Mutations in a minibinder against a Thermofilum pendens AsnC family regulator

The target is an AsnC family transcriptional regulator from Thermofilum pendens.

Target sequence: MPAGRVRTVTYLIMLAKVMFRESMSSQNKITVFLLVNVGVGREDDVLKAIRSMEFVEEAYIVYGEYDIVAKISLPALELLDKVVTNIRKLGGVTRTSTLITSSR

Starting binder sequence: METLKYRVIVYNEDGELVSDSEQTLTVVGEEEFLYTLELEDGRKVAAPKSFEYFYQLDPDGEVYELERIN

Predicted structure:
Amino acid sequence: MPAGRVRTVTYLIMLAKVMFRESMSSQNKITVFLLVNVGVGREDDVLKAIRSMEFVEEAYIVYGEYDIVAKISLPALELLDKVVTNIRKLGGVTRTSTLITSSR
Amino acid sequence: METLKYRVIVYNEDGELVSDSEQTLTVVGEEEFLYTLELEDGRKVAAPKSFEYFYQLDPDGEVYELERIN
């Protein structure tokens, strides 16, 4: 997987928006959902590995466009890149998409 | 057929607004914390049930900003 795909201009703009909003909030946790596709037959292996990772609150098999959903709770948004990178490094992971929630 | 309304904002790779529309999205899947919604162009997005406002980062550099409308 290309290591540089995590840092597009749009990604940086959105991250800055979220960081600004969180700096104006009393909330000190950031909820992220990572949507994961895996190779055929790799669902259980990858799910077990994801569930064992730091900051992962829950993960489960889903049906549809993605295979696994991981709910991630971060104490600081700068940890997002580390968590996403670690999941993308798992054998069997073919694609990820990131949902970043924002409190209003 | 169950539907939900969202304001859907799309940004290009340079961070420029490409579109800003209100769409009626079809619920095509449901999990404990997420809906799977189908956009009017046939693409699918996952939407958190407990958060009315979120961003989805697409691997190809597109960014979606979604806000639930009722």

Every structure and outcome below comes from computational prediction, with nothing measured in an assay.

Round 1 applies P48V+V63Y to the starting binder, the first template, and the result is predicted to bind more weakly. In the template, Pro48 rests against the target's Phe33 and Leu99, and Val63 against its Thr10 and Met14. The mutant cannot be placed with confidence, so its contacts offer no explanation.

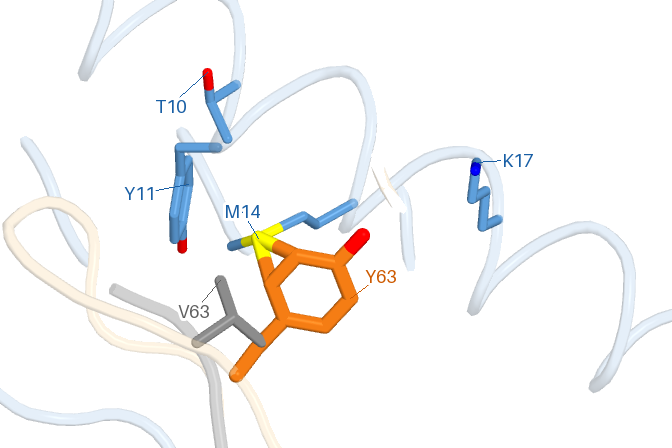
V63Y is shown with the old side chain in gray, the new one in orange and target residues Thr10, Tyr11, Met14 and Lys17 in blue. Here and below, any dashes link polar atoms that lie close in one sampled model; some don't hold up in repeat predictions, and the text doesn't count them.

Round 2 introduces Y53H, which is predicted to bind more tightly. This strand position keeps its backbone pairing with target Ser102, though the smaller ring no longer lies against target Arg104. Elsewhere, binder Pro59 gains backbone hydrogen bonding with target Thr8, and binder Glu32 moves away from the like-charged target Glu58. Histidine may let the binder settle more favorably, and the mutant becomes the template.

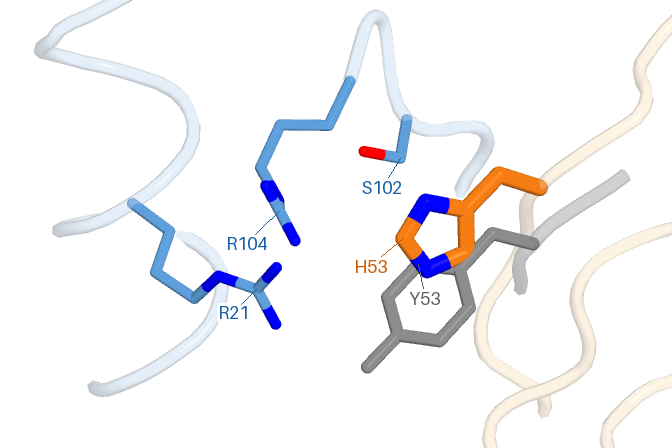
Y53H is shown with target Arg21, Ser102 and Arg104.

With P48Q+L57F in round 3, the binder is predicted to bind far more weakly. Gln48 trades target Leu99 for Thr101. Phe57 keeps the backbone pairing with target Thr98 but loses leucine's contacts with target Tyr11, Met14 and Leu15, and the binder shifts. Either a polar group on a hydrophobic surface or a rigid ring replacing leucine could be responsible. The template is unchanged.

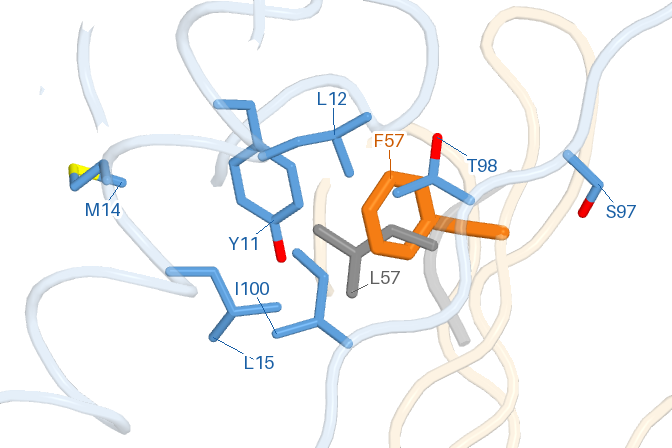
L57F is shown with target residues including Tyr11, Met14, Leu15, Thr98 and Ile100.

Round 4 tests F51L+D58N, and the design is predicted to bind much more weakly. In these binder loops, Leu51 keeps target Phe33 and Thr101 but falls short of Thr31, while neutral Asn58 loses aspartate's salt bridge to target Arg95. The binder changes position, and its Gln56 stops hydrogen bonding to target Ser97. Both the smaller side chain and the missing charge may contribute.

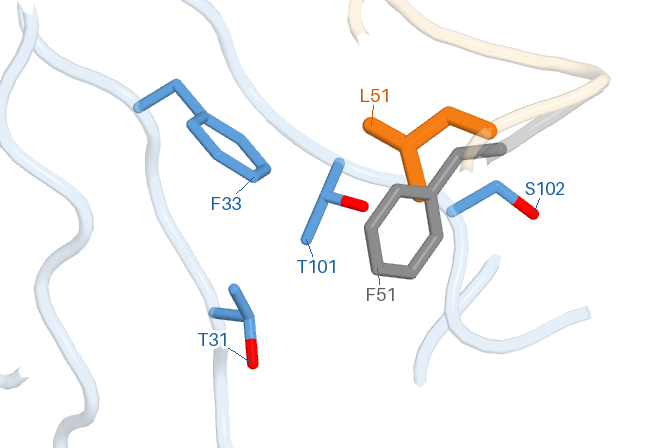
F51L is shown with target Thr31, Phe33, Thr101 and Ser102.

Round 5 combines F33W+V63L, a pair predicted to make the binder bind more tightly. In its loop, Trp33 retains phenylalanine's contacts with target Phe33, Glu58 and Tyr60, and extends to Val69 and Lys71. Leu63 keeps target Met14 and exchanges Thr10 for Val18. Broader nonpolar coverage is a plausible cause, although neither mutation can be credited separately. Both enter the template.

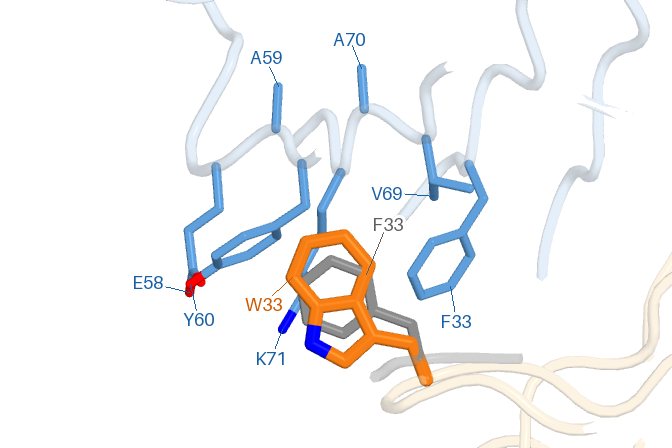
F33W is shown with target residues including Phe33, Glu58, Tyr60, Val69 and Lys71.

The round 6 variant, Y55F+P59Q, is predicted to bind more weakly. Without a hydroxyl, Phe55 loses tyrosine's hydrogen bonds to target Arg21 and Glu22, though its backbone still pairs with target Ile100. Gln59 leaves target Tyr11 for Arg88 and Arg95 and hydrogen bonds to Thr96. These additions apparently do not offset the losses, which include binder Leu57's contacts with target Met14 and Leu15.

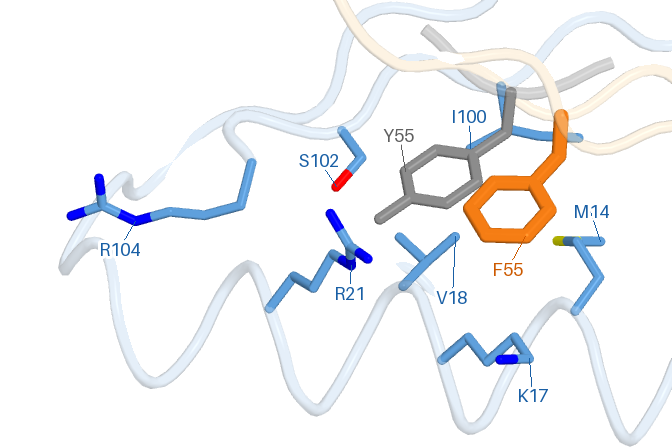
Y55F is shown with target residues including Val18, Arg21 and Ile100.

Round 7 makes E38K, which is predicted to leave binding about the same. Neither side chain at this strand position has a lasting contact with the target, which probably explains why reversing the charge matters so little. The template keeps Glu38.

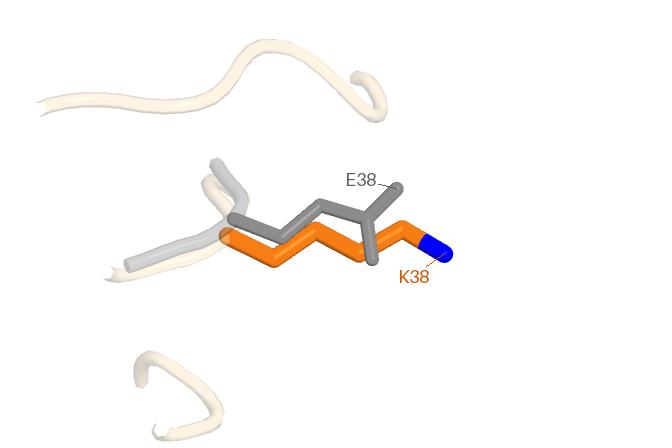
E38K is shown, with no target residue near enough to draw.

In round 8, E13D+L57V is predicted to bind more weakly. Asp13 only grazes target Thr10, which the longer glutamate rested against. Val57 preserves the pairing with target Thr98 and contact with Tyr11, but misses Met14 and Leu15. Binder Tyr55 also loses its hydrogen bonds to target Arg21 and Glu22. Like phenylalanine, valine may fit position 57 less well than leucine, though neither is tested alone.

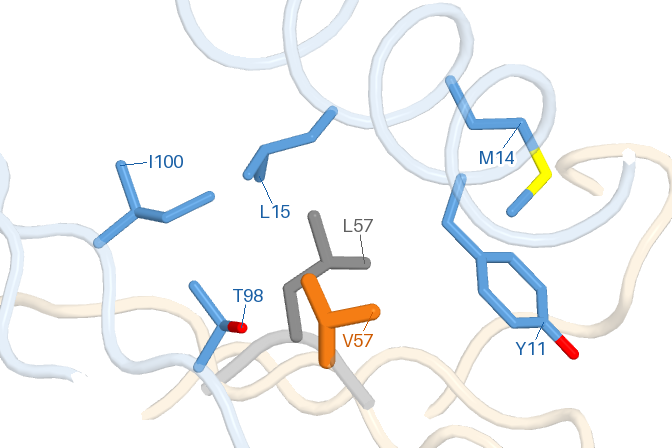
L57V is shown with target Tyr11, Met14, Leu15, Thr98 and Ile100.

Round 9 brings in A46K+E52D, and the binder is predicted to bind more tightly. Ala46 only skims target Leu35 and Leu99, whereas Lys46 lies against Leu35, presumably using its hydrocarbon stem. Loop position 52 has no persistent contact before or after. The contacts explain the gain poorly, since binder Lys44 loses its salt bridge to target Glu65 and binder Glu32 again approaches target Glu58. Both mutations are carried into the template.

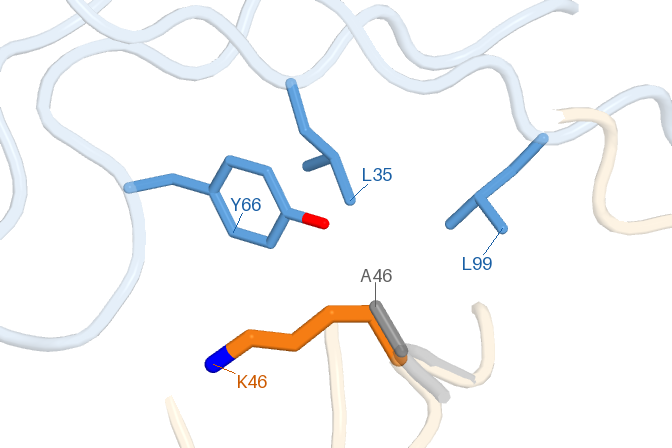
A46K is shown with target Leu35, Tyr66 and Leu99.

Y55F+D58N, in round 10, is predicted to bind more weakly. In this template, Tyr55 lies against target Ile100, and Asp58 forms a salt bridge with target Arg95 and a hydrogen bond with Ser97. Phe55 instead contacts target Met14, Lys17 and Val18, and Asn58 merely brushes Ser97. The binder shifts, pulling its Gln56 off target Leu99 and its Leu57 off target Leu15, which suggests poorer seating along the strand.

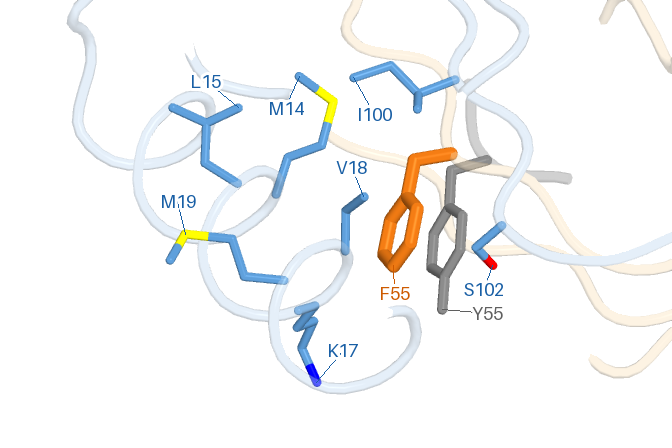
Y55F is shown with target residues including Met14, Lys17, Val18 and Ile100.

Round 11 pairs E31D+D58N, giving a design predicted to bind more weakly. Loop residue 31 moves from target Val62 to a hydrogen bond with target Tyr60. Asn58 again gives up the bonds to target Arg95 and Ser97, and the displaced binder loses contact between its Phe51 and target Phe33. The new hydrogen bond seems insufficient compensation.

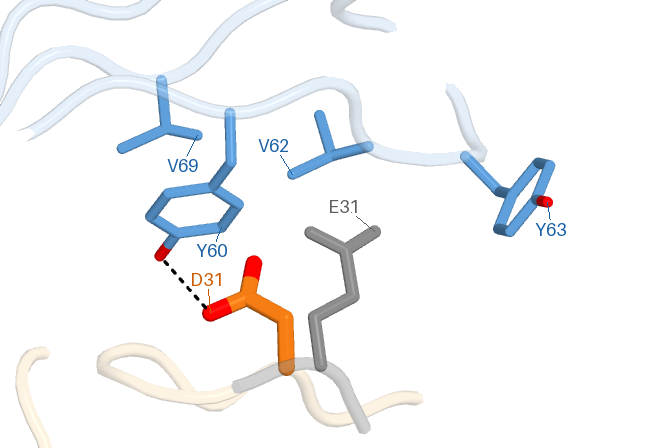
E31D is shown with target Tyr60, Val62, Tyr63 and Val69.

Round 12 restores the starting residue with H53Y, and the binder is predicted to bind more weakly. Both rings contact target Ser102 and Arg104 in this template, and the backbone pairing persists. His53 hydrogen bonds to the backbone of Arg104, whereas Tyr53 bonds to its side chain. That small difference does not clearly explain the result, but the preference for histidine agrees with round 2.

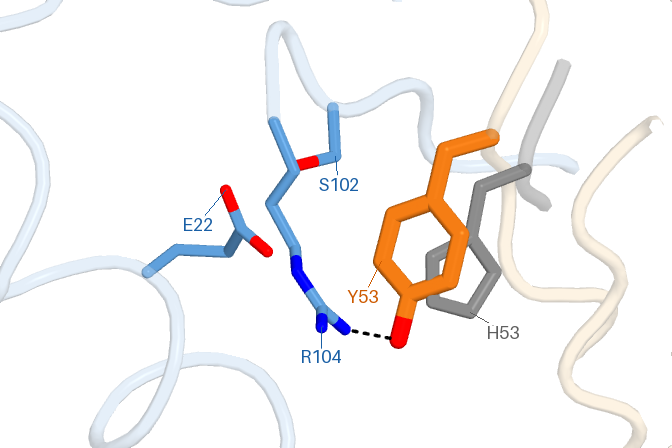
H53Y is shown with target Glu22, Ser102 and Arg104.

For S50E+Y55F in round 13, the prediction is that the design binds more weakly. Ser50 has no stable target contact, and Glu50 only just reaches target Arg104. Phe55 again turns from target Ile100 toward Met14, Lys17 and Val18. The binder shifts and its Asp58 loses target Arg95, so a change elsewhere can evidently break this salt bridge.

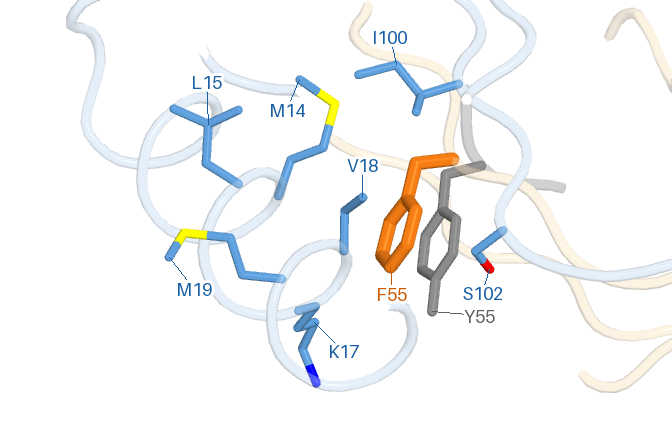
Y55F is shown with target residues including Met14, Lys17, Val18 and Ile100.

Round 14 joins H53Y+Y55F, which is predicted to bind more weakly. Both positions keep their backbone pairing, but Tyr53 exchanges target Arg104 for Arg21, and Phe55 moves to target Met14, Lys17 and Val18. The shifted binder loses contacts with target Phe33, Leu99 and Leu15. Since H53Y is unfavorable alone, the share due to Y55F remains uncertain.

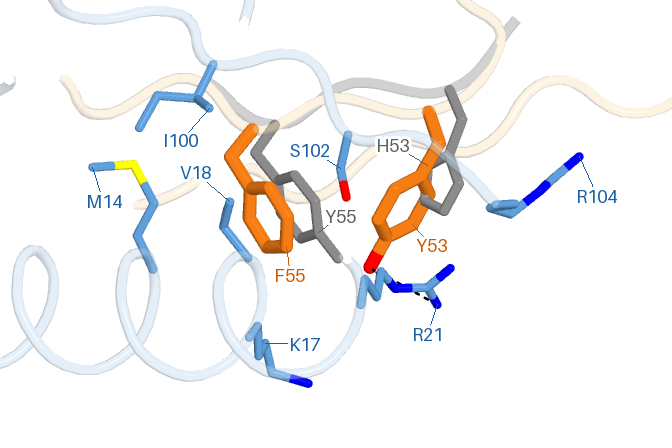
H53Y+Y55F is shown with target residues including Val18, Arg21, Ile100, Ser102 and Arg104.

Round 15 isolates D58N, and this variant is predicted to bind more weakly. Asparagine is close to aspartate in size but uncharged, and it loses both the salt bridge to target Arg95 and the hydrogen bond to target Ser97. The binder shifts, and its Phe51, Gln56 and Leu57 lose hydrophobic contacts. The carboxylate therefore seems to anchor the wider interface, and its removal could account for much of rounds 10 and 11.

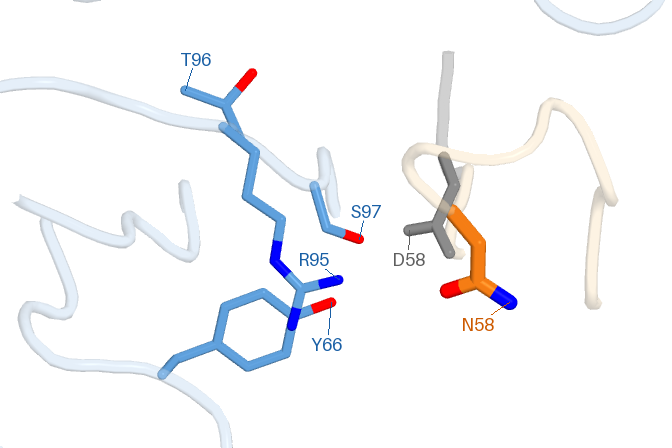
D58N is shown with target Tyr66, Arg95, Thr96 and Ser97.

In round 16, the binder carrying E32L+Y55I is predicted to bind more weakly. Leu32 removes the like-charge pairing with target Glu58 and contacts target Tyr60. Ile55 keeps its backbone bond to target Ile100, but its side chain moves to Ala16, Met19 and Phe20. As the binder shifts, its Asp58 loses the hydrogen bond to target Ser97 and its Glu65 loses the salt bridge to target Arg104. These losses may outweigh any relief of repulsion.

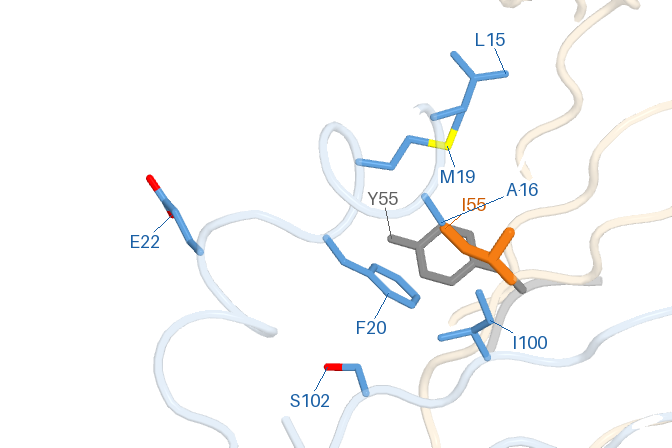
Y55I is shown with target residues including Ala16, Met19, Phe20 and Ile100.

Round 17 tries D58N+E62I, and the design is predicted to bind more weakly. Loop position 62 makes no sustained target contact as either residue. Asn58 lacks the bonds to target Arg95 and Ser97, and the binder shifts much as in round 15, so D58N is probably sufficient to explain the outcome.

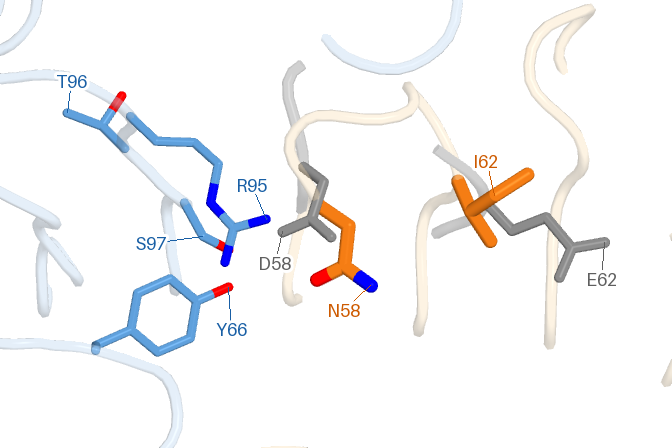
D58N+E62I is shown with target Tyr66, Arg95, Thr96 and Ser97.

F51E, the mutation in round 18, is predicted to make the binder bind more weakly. Phe51 spans target Thr31, Phe33 and Thr101, while Glu51 reaches only Thr101. Binder Pro48 also loses target Leu99. A charged side chain appears to be a poor substitute for an aromatic ring over this uncharged patch.

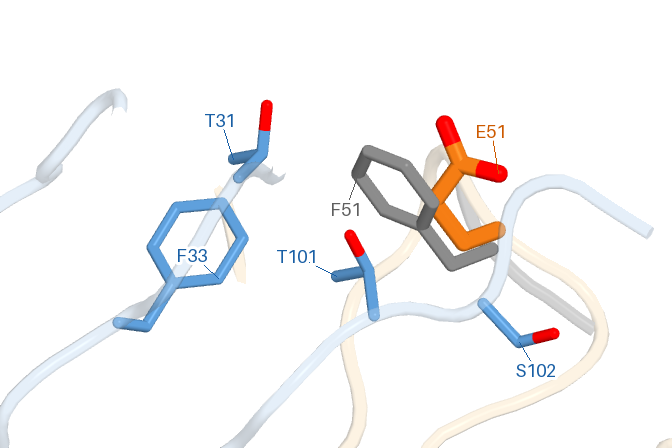
F51E is shown with target Thr31, Phe33, Thr101 and Ser102.

Round 19 applies F51Q+H53Y, which is predicted to bind more weakly. Gln51, like glutamate, keeps only target Thr101, even though Tyr53 adds hydrogen bonds to target Arg21 and the Arg104 side chain. H53Y confounds the comparison, but leucine, glutamate and glutamine at position 51 all cover less of the patch than phenylalanine.

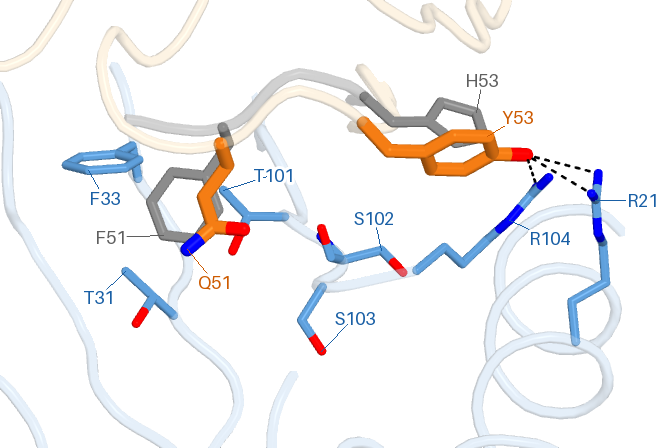
F51Q+H53Y is shown with target residues including Arg21, Thr31, Phe33, Thr101 and Arg104.

The best design is the template from round 9, carrying F33W+A46K+E52D+Y53H+V63L. Its interface is modelled with confidence, and it is predicted to bind far more tightly than the starting binder.

Final binder sequence: METLKYRVIVYNEDGELVSDSEQTLTVVGEEEWLYTLELEDGRKVKAPKSFDHFYQLDPDGELYELERIN

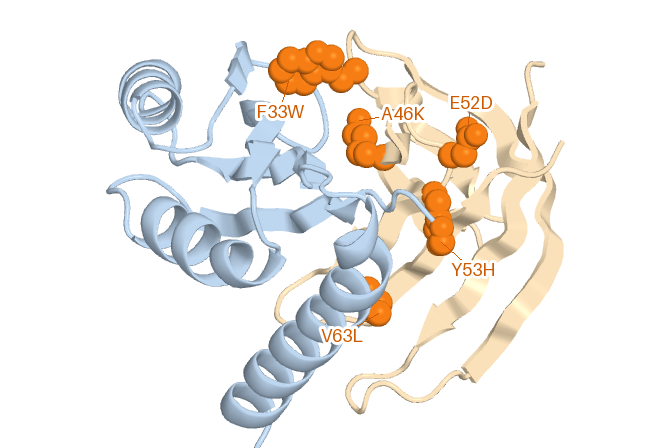
The final complex is shown with the target in pale blue, the binder in pale orange and side chains that differ from the start as orange spheres.

The predictions favor a binder strand whose residues 53, 55 and 57 pair through the backbone with target Ser102, Ile100 and Thr98. The clearest side-chain preferences, each tested alone, are histidine over tyrosine at 53, a negatively charged aspartate at 58 facing target Arg95 and Ser97, and phenylalanine over glutamate at 51. Paired mutations suggest keeping Tyr55 against target Ile100, Leu57 against target Leu15 and Pro48 against target Phe33 and Leu99. They also support a large aromatic at 33 reaching across target Phe33, Tyr60 and Val69, adopted together with Leu63, and Lys46 against target Leu35, adopted together with Asp52.

The predictions argue against neutralizing Asp58, placing a polar side chain at 51 or reshaping positions 55 and 57. A charge reversal away from the interface changes little, and new local contacts do not appear to pay when they come with a shift that loosens the binder from target Phe33, Leu99 and Leu15.